# An antibody Fv against the strand and helix of a DUF4160 protein

The site on this DUF4160 domain-containing protein from Methylobacteriaceae posed a mixed chemical problem. An exposed strand edge offered backbone hydrogen bonds, while the surface between it and a neighbouring helix combined nonpolar side chains with charged arginines. A binder had to cover the greasy surface while leaving polar groups with partners or access to water. All structures and effects described here were computed, and none was confirmed by experiment.

Target sequence: MGYARLPTVLRLGSLRVVIYPADHRPAHVHMIGDGNEAVFILGCPDGPIVLRENRGFAFATVRAIARDLAGHRAHLCESWRHIHG

Starting Fv: VH: QVHLVQSGAEVKEPGSSVTVSCKASGGSLKGSRVSWVRQAPGQGLEWMGGIIAIYNYPTSAQRFQGRVTFTADESTTTVYMDLSSLRSDDTAVYYCARLRDYFILYYPNEDDYNDDSWGQGTLVTVSS VL: EIVMTQSPATLSLSSGERATLSCRASRSVETVLAWYQQKPGQAPRLLIYDASTRATGFSARFAGSGSGTEFTLTISSLQSEDSAIYYCQQLNDIHDYTFGQGTKVEIK

Predicted complex (target, then binder):
Amino acid sequence: MGYARLPTVLRLGSLRVVIYPADHRPAHVHMIGDGNEAVFILGCPDGPIVLRENRGFAFATVRAIARDLAGHRAHLCESWRHIHG
Amino acid sequence: QVHLVQSGAEVKEPGSSVTVSCKASGGSLKGSRVSWVRQAPGQGLEWMGGIIAIYNYPTSAQRFQGRVTFTADESTTTVYMDLSSLRSDDTAVYYCARLRDYFILYYPNEDDYNDDSWGQGTLVTVSS
Amino acid sequence: EIVMTQSPATLSLSSGERATLSCRASRSVETVLAWYQQKPGQAPRLLIYDASTRATGFSARFAGSGSGTEFTLTISSLQSEDSAIYYCQQLNDIHDYTFGQGTKVEIK
Repeated sequence: MGYARLPTVLRLGSLRVVIYPADHRPAHVHMIGDGNEAVFILGCPDGPIVLRENRGFAFATVRAIARDLAGHRAHLCESWRHIHG
Repeated sequence: QVHLVQSGAEVKEPGSSVTVSCKASGGSLKGSRVSWVRQAPGQGLEWMGGIIAIYNYPTSAQRFQGRVTFTADESTTTVYMDLSSLRSDDTAVYYCARLRDYFILYYPNEDDYNDDSWGQGTLVTVSS
Repeated sequence: EIVMTQSPATLSLSSGERATLSCRASRSVETVLAWYQQKPGQAPRLLIYDASTRATGFSARFAGSGSGTEFTLTISSLQSEDSAIYYCQQLNDIHDYTFGQGTKVEIK
């Protein structure tokens, strides 16, 4: 294997929350699952959470995901800092 | 409570560029997207794009990509729209606005975004 | 790009009549649709969001409905102050918040 798949930093039900080392600021996460993917700016530490990209999720699901991300924001922001510095 | 105050009217030559400023007065933008919407004389509204200043995150409608740039000052209280390679059909009133944006979530203060705010508009005239 | 098409272009009615304005999307925007009112010489003002939720400061005479690709704004007893151009806007496509071309409402 050349490059291994990067680890999930959090699971939200059937969805994986992924942070890639090659990603650029602002801090963001990829939500992957059920054949869909969306990208959210985290707003670390206290800013708004913003949908940056959406491939396949319905609007109501995107809003629910964003609320779940807000509830885990401290952990996700810390994970971003560990990966990107 | 936040007022959006725009720079004054401009008359431009074809092929030049224009920068329109939009300043939050009486408060901060609170991480809102400031959108830019233009309206040619007697025509409808056209969304051009916008910026979330605190993230330096611009978005442009595809039809303006390559010609429009959105920026913000260091204090994130003023945003700018730069439109280049002007032509006569760019003559319009340019509005900045904080629209109700369904994809910006302010977890503690979600209810603060129930209303829109619009600047007064800036007439840009491109003459021959 | 999602194309928003409004009809009719102009709606001329008497005071007290019901106005019905249509907005059609080229593909589904779910309920992520707004309506705006613009009076001459003024900036637009948000009227309806989430397809059916009335914004602050508008009376119950204004009602929005629809989902997917078909949306309606109803004004249930036209008053002289309702004379304006009305625009729909989809905000489902996060890269391009397109407006319809507008419907002008006139009081005879």

Residues are numbered sequentially along each chain, without an antibody numbering scheme. In the starting model, heavy-chain Phe103 and Leu105 of CDR-H3 paired their backbones with target Leu51 and Ile49. CDR-H2 lay over target Ile41, Pro48 and Val50, and the light chain reached the target around Glu53 and Phe59. Each round made substitutions in the best design so far, called the template, and was judged against it.

## The strand face and the surroundings of target Phe59

With heavy-chain Y55M and light-chain V32W in round 1, the modelled complex seemed more loosely bound. Methionine covered the same target residues as heavy-chain Tyr55 but, having no hydroxyl, lost the hydrogen bond to the backbone of target Pro48. The tryptophan met target Phe59, as valine had. The missing bond was a plausible cause, although the added light-chain bulk could also have contributed.

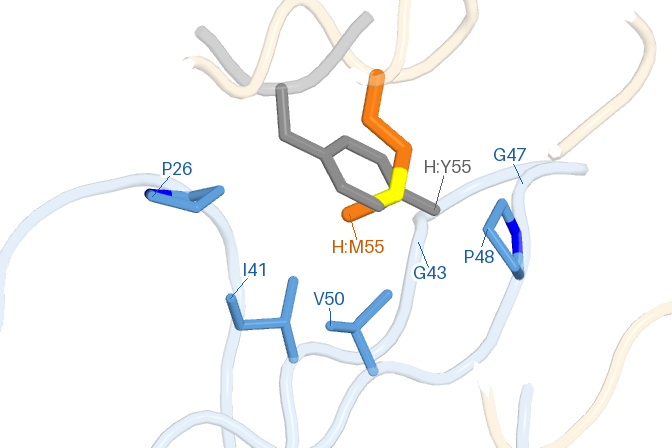
Heavy-chain Y55M near target Ile41, Pro48 and Val50, with the old side chain gray, the new one orange and target residues blue. Each close-up shows one of several predicted models, with close polar atoms joined by dashes; only those that persist from model to model count as bonds in the text.

Where heavy-chain Y102V/F103Y was made, in round 2, predicted affinity climbed. Heavy-chain Val102 stayed against target Phe59 and gained a backbone hydrogen bond to target Arg63. Heavy-chain Tyr103 preserved the strand pairing and the packing with target Leu51, Phe59 and Val62. The new bond may have helped, but the two effects could not be separated. Both substitutions entered the template.

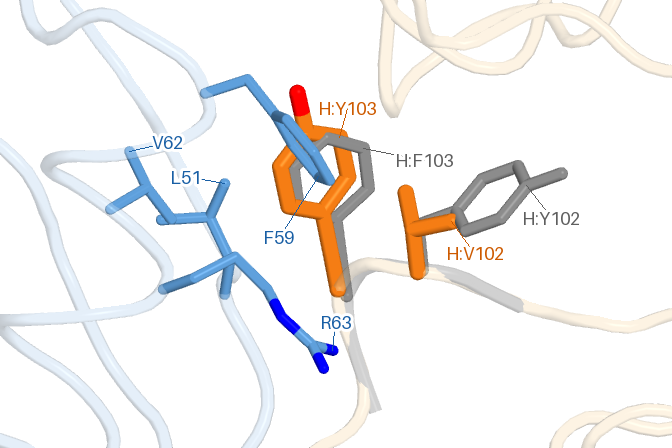
Heavy-chain Y102V/F103Y with target Leu51, Phe59, Val62 and Arg63.

For heavy-chain Y57L/V102P in round 3, the computed verdict on binding was neutral. Leucine still reached target Arg52 but no longer Ile41. Proline remained on target Phe59 without the hydrogen bond to Arg63, which also lost its salt bridge to heavy-chain Glu110. These interactions were apparently dispensable or compensated, and the template was kept.

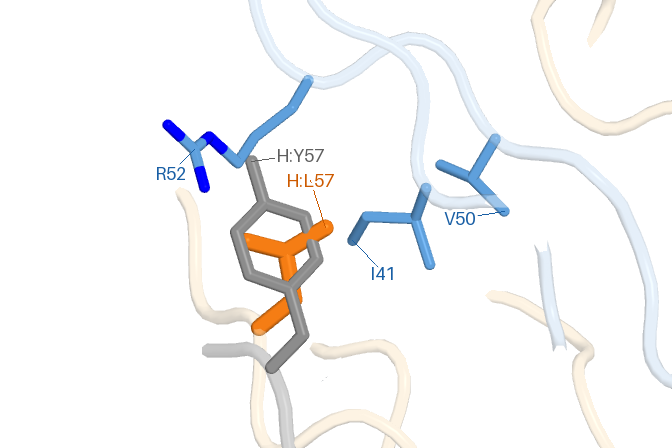
Heavy-chain Y57L beside target Ile41, Val50 and Arg52.

In round 4, heavy-chain Y57G with light-chain V32M was a predicted loss for binding. Glycine gave up target Ile41 and Arg52, while methionine stayed on target Phe59. The Fv shifted, separating heavy-chain Ile52 from target Val50 and breaking the hydrogen bond from heavy-chain Tyr55 to target Pro48. The flexibility of glycine may have unsettled CDR-H2.

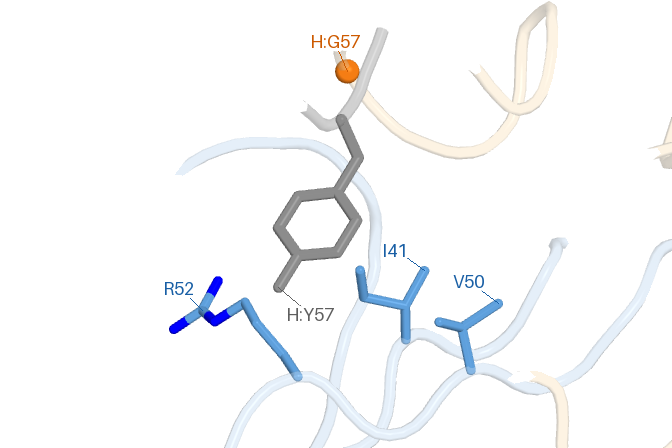
Heavy-chain Y57G beside target Ile41, Val50 and Arg52.

Under the heavy-chain G31T/Y55H variant of round 5, interaction with the target was expected to be strongly disfavoured. Threonine pressed against target Pro48, which glycine had only grazed. Histidine kept the hydrogen bond to that proline, leaving target Gly43 for Pro26 and Gly47. These local changes hardly explained so large a drop, although CDR-H3 also lost contacts with target Val62, Arg63 and Ala70.

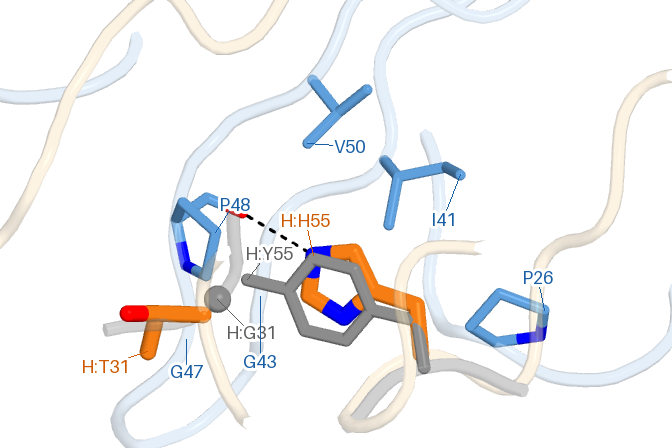
Heavy-chain G31T/Y55H with target Pro26, Ile41, Gly47 and Pro48.

## CDR-H3 and the light-chain rim

The round 6 variant, heavy-chain G31E/L105Q, showed essentially no change in predicted affinity and was not retained. Glutamate settled against target Pro48. Glutamine reproduced leucine's backbone bond to target Ile49 and its contacts with Ala66 and Arg67, while heavy-chain Tyr107 left target Ala70. Tolerance of a polar replacement suggested that leucine had gained little from burial here.

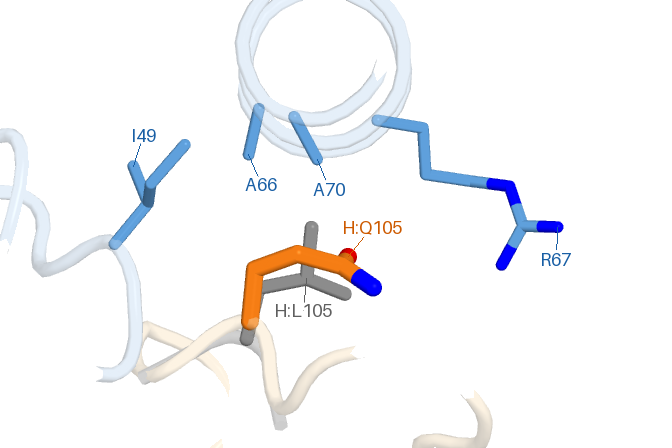
Heavy-chain L105Q with target Ile49, Ala66 and Arg67.

With heavy-chain Y107R and light-chain I94V in round 7, the modelled complex seemed about as tightly bound. Arginine lay on target Pro48, whereas tyrosine had met Ala70, and the shorter valine held target Leu51 but lost Glu53. Heavy-chain Tyr106 moved from target Pro48 to Ala66 and Arg67, perhaps compensating on the helix. The template stood.

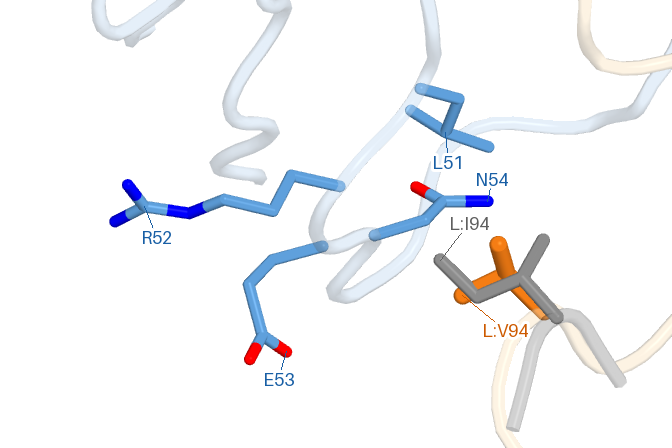
Light-chain I94V beside target Leu51, Arg52 and Glu53.

Where heavy-chain I104V and light-chain I94M were made, in round 8, predicted affinity slipped. Valine still touched target Pro48 and Val50, and methionine added target Arg52 to Leu51 and Glu53. Neighbouring CDR-H3 residues gained contacts on the target's strands but lost others on its helix. The smaller valine may have let the loop settle less favourably.

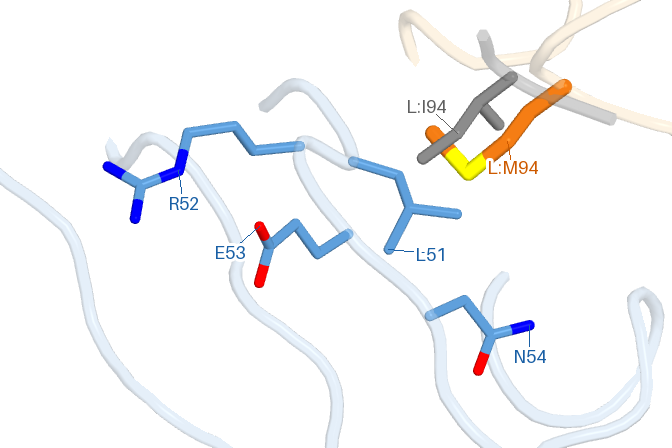
Light-chain I94M beside target Leu51, Arg52 and Glu53.

For heavy-chain I104F with light-chain I94A in round 9, the computed verdict was unfavourable. Phenylalanine kept isoleucine's partners, target Pro48 and Val50, although heavy-chain Tyr106 lost its hold on that proline. Alanine fell short of target Leu51 and Glu53. Either lost light-chain packing or an awkward fit of the ring could have been responsible.

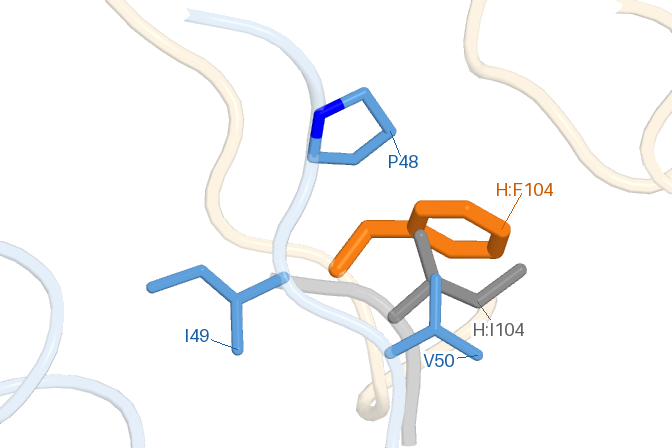
Heavy-chain I104F with target Pro48, Ile49 and Val50.

In round 10, under heavy-chain Y107F with light-chain E30I, binding was predicted to be strongly disfavoured. The heavy-chain ring moved from target Ala70 to Pro48. Light-chain Glu30 had rested on target Ala58 and Phe59 and hydrogen-bonded to the latter's backbone, whereas isoleucine made no lasting contact. Losing this polar anchor was a likely contributor, though CDR-H3 also shed other helix contacts.

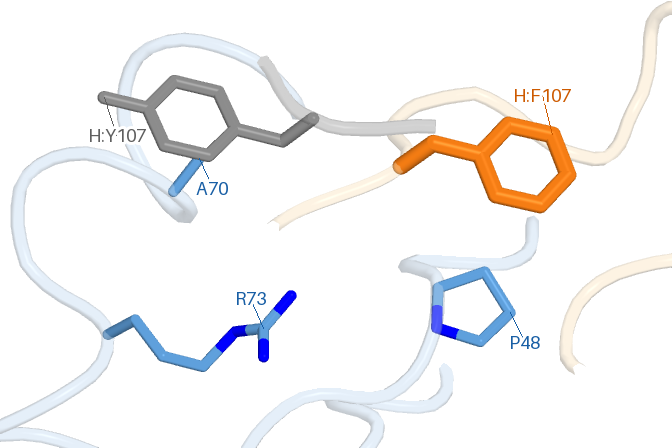
Heavy-chain Y107F with target Pro48, Ala70 and Arg73.

## The helix face and the adjoining strands

The round 11 variant, heavy-chain L105F/Y107W, showed a gain in predicted affinity. Leucine had lain on target Ala66 and Arg67; phenylalanine spanned Ile49, Val62, Arg63 and Ala66 with the backbone pairing intact. Tryptophan extended the old contact with target Ala70 to Ala66 and Arg67. Broader aromatic packing apparently outweighed the loss of two heavy-chain interactions, the Val102 hydrogen bond and the Glu110 salt bridge to target Arg67. This design became the template.

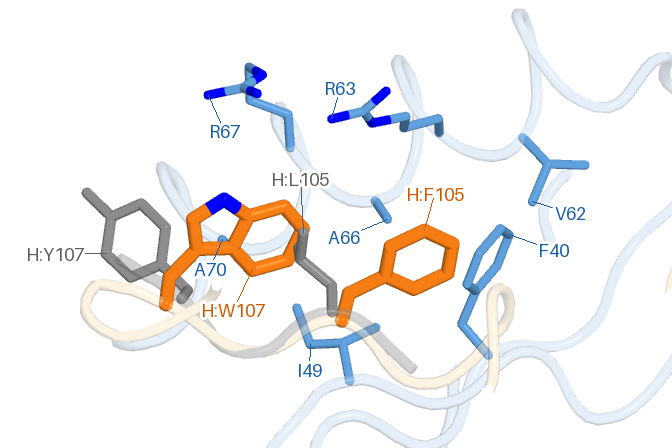
Heavy-chain L105F/Y107W with target Ile49, Val62, Arg63, Ala66, Arg67 and Ala70.

With heavy-chain Y57L/F105L in round 12, the modelled complex seemed more loosely bound. Heavy-chain Leu57 lost target Ile41 and a hydrogen bond that tyrosine, in this template, made to the backbone of target Arg52. Heavy-chain Leu105 kept its strand pairing but packed only against target Ala66, suggesting that it filled the space between strand and helix less well than the ring.

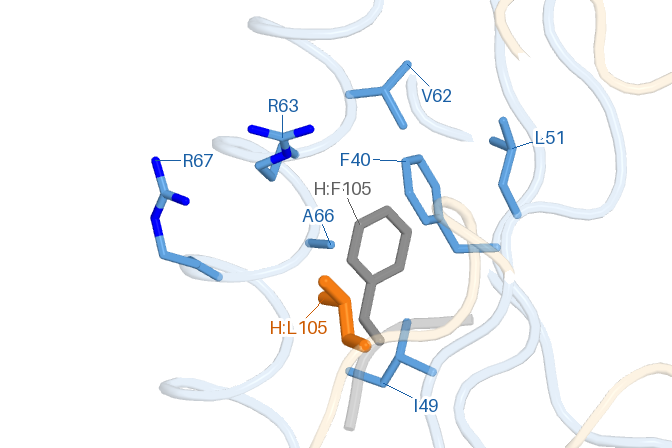
Heavy-chain F105L with target Ile49, Val62, Arg63 and Ala66.

Where heavy-chain F105Y/Y106M was made, in round 13, computed affinity fell. The new tyrosine retained most of phenylalanine's partners but lost target Val62, while methionine took over the contact with target Pro48. A hydroxyl may have been costly in this largely nonpolar space, although removing the neighbouring ring could equally have mattered.

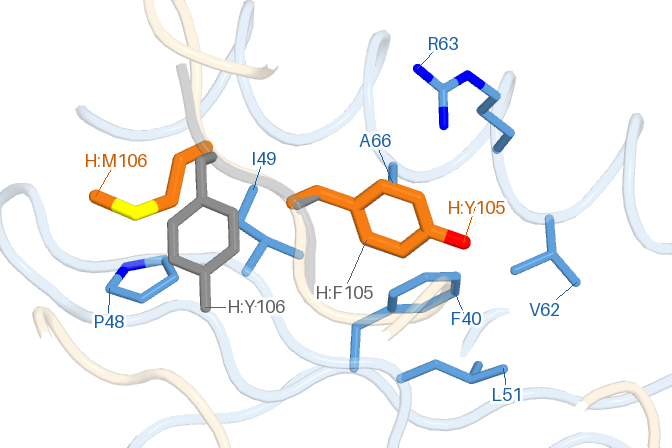
Heavy-chain F105Y/Y106M with target Pro48, Ile49, Val62 and Ala66.

For heavy-chain Y57A/V102P in round 14, the predicted verdict was favourable, and both substitutions were carried forward. Alanine gave up target Arg52 and only brushed Ile41, proline stayed on target Phe59, and heavy-chain Tyr55 regained packing against target Pro48. The contacts explained little of the gain. Proline may have stiffened CDR-H3 cheaply, since the valine hydrogen bond it displaced in round 3 was already absent.

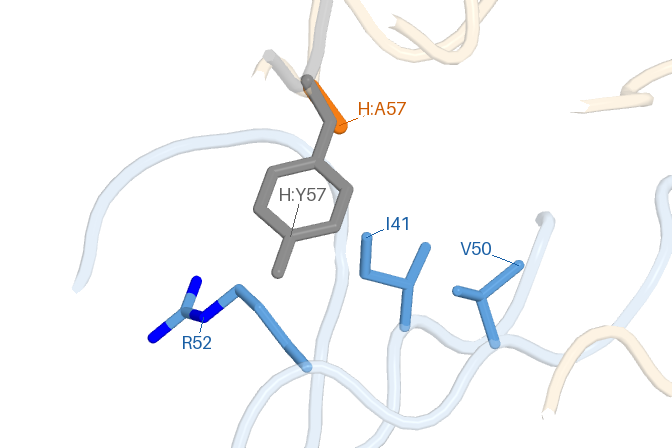
Heavy-chain Y57A beside target Ile41, Val50 and Arg52.

In round 15, heavy-chain P58K/F105L was a predicted loss for binding. Neither proline nor lysine at heavy-chain position 58 engaged the target steadily. Leucine surrendered packing with target Ile49, Val62 and Arg63 while gaining Arg67, which also recovered its salt bridge to heavy-chain Glu110. The missing ring was the simplest explanation, though an indirect effect of lysine remained possible.

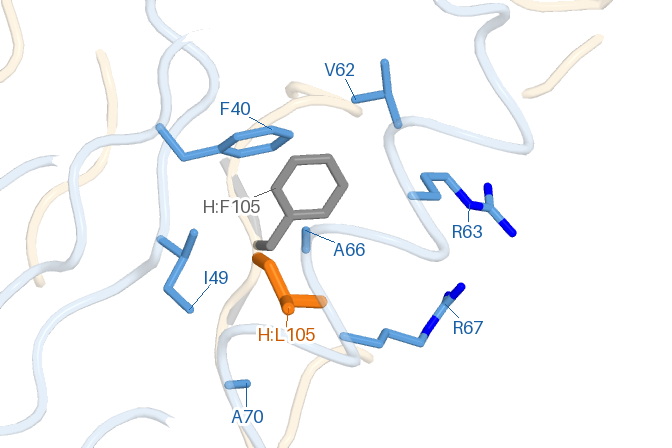
Heavy-chain F105L with target Ile49, Val62, Ala66 and Arg67.

Under heavy-chain F105L with light-chain I94L in round 16, interaction was expected to be strongly disfavoured. Packing by heavy-chain Leu105 shrank to target Ala66, and heavy-chain Trp107 lost target Arg67 while picking up Pro48. The light-chain leucine kept all of isoleucine's partners, so the contacts did not fully account for the size of the decline.

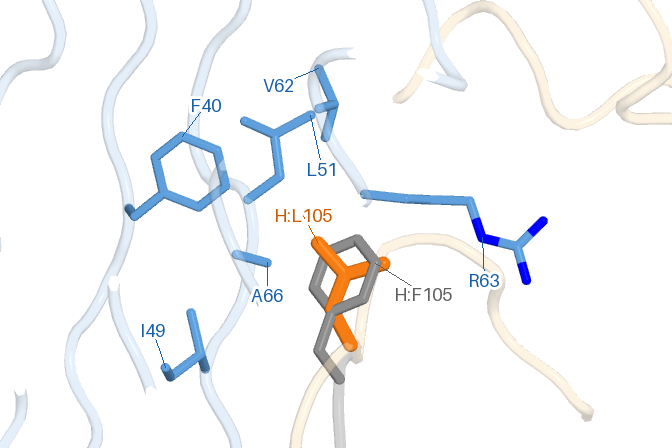
Heavy-chain F105L with target Phe40, Ile49, Leu51 and Ala66.

The round 17 variant, heavy-chain Y55T/F105V, showed a large loss in predicted affinity. Threonine reached only target Ile41, abandoning Pro26, Gly43, Pro48 and Val50 along with the hydrogen bond. Valine maintained the strand pairing but otherwise met only target Ala66 and Arg67. Replacing both rings with short branched side chains probably left both patches poorly covered.

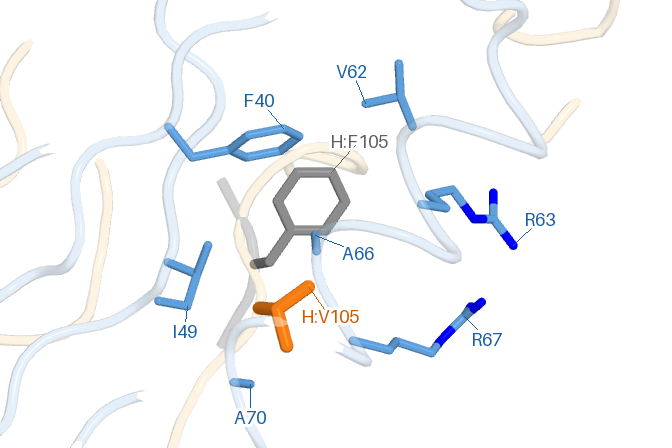
Heavy-chain F105V with target Ile49, Val62, Ala66 and Arg67.

## The interface as a whole

The best design was the template from round 14, which was predicted to bind far better than the starting Fv and had a confidently modelled interface. It carried heavy-chain Y57A/Y102P/F103Y/L105F/Y107W and an unchanged light chain.

Final Fv: VH: QVHLVQSGAEVKEPGSSVTVSCKASGGSLKGSRVSWVRQAPGQGLEWMGGIIAIYNAPTSAQRFQGRVTFTADESTTTVYMDLSSLRSDDTAVYYCARLRDPYIFYWPNEDDYNDDSWGQGTLVTVSS VL: EIVMTQSPATLSLSSGERATLSCRASRSVETVLAWYQQKPGQAPRLLIYDASTRATGFSARFAGSGSGTEFTLTISSLQSEDSAIYYCQQLNDIHDYTFGQGTKVEIK

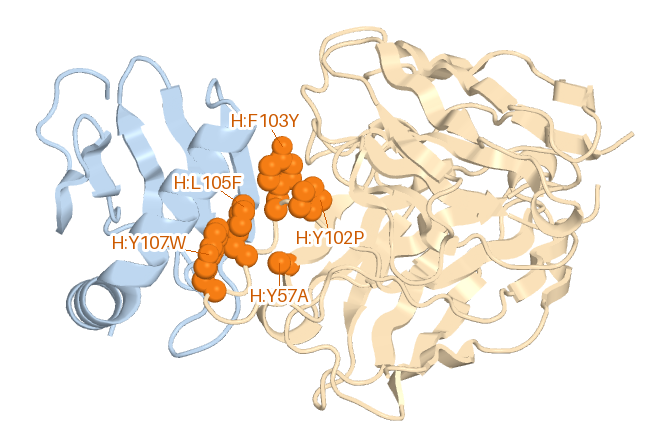
The final complex, with the target pale blue, the binder pale orange and side chains that differ from the start shown as orange spheres.

The predictions favoured a CDR-H3 that paired its backbone with target Ile49 and Leu51 and laid aromatic side chains against the helix: heavy-chain Tyr103 by target Phe59, heavy-chain Phe105 between strand and helix, and heavy-chain Trp107 over target Arg67 and Ala70. Around this core, they favoured keeping heavy-chain Tyr55 and light-chain Glu30, each hydrogen-bonded to the target backbone, and branched nonpolar residues at heavy-chain 104 (isoleucine) and light-chain 94 (isoleucine, with valine tolerated). Heavy-chain positions 57 and 102 needed no ring and accepted alanine and proline.

Because substitutions came in pairs, the preferences of single positions remained inferences. The most consistent warnings were against replacing heavy-chain Tyr55 and against exchanging heavy-chain Phe105 for a smaller or more polar residue. On thinner evidence, the predictions also disfavoured glycine at heavy-chain 57, a nonpolar residue at light-chain 30 and added bulk at light-chain 32.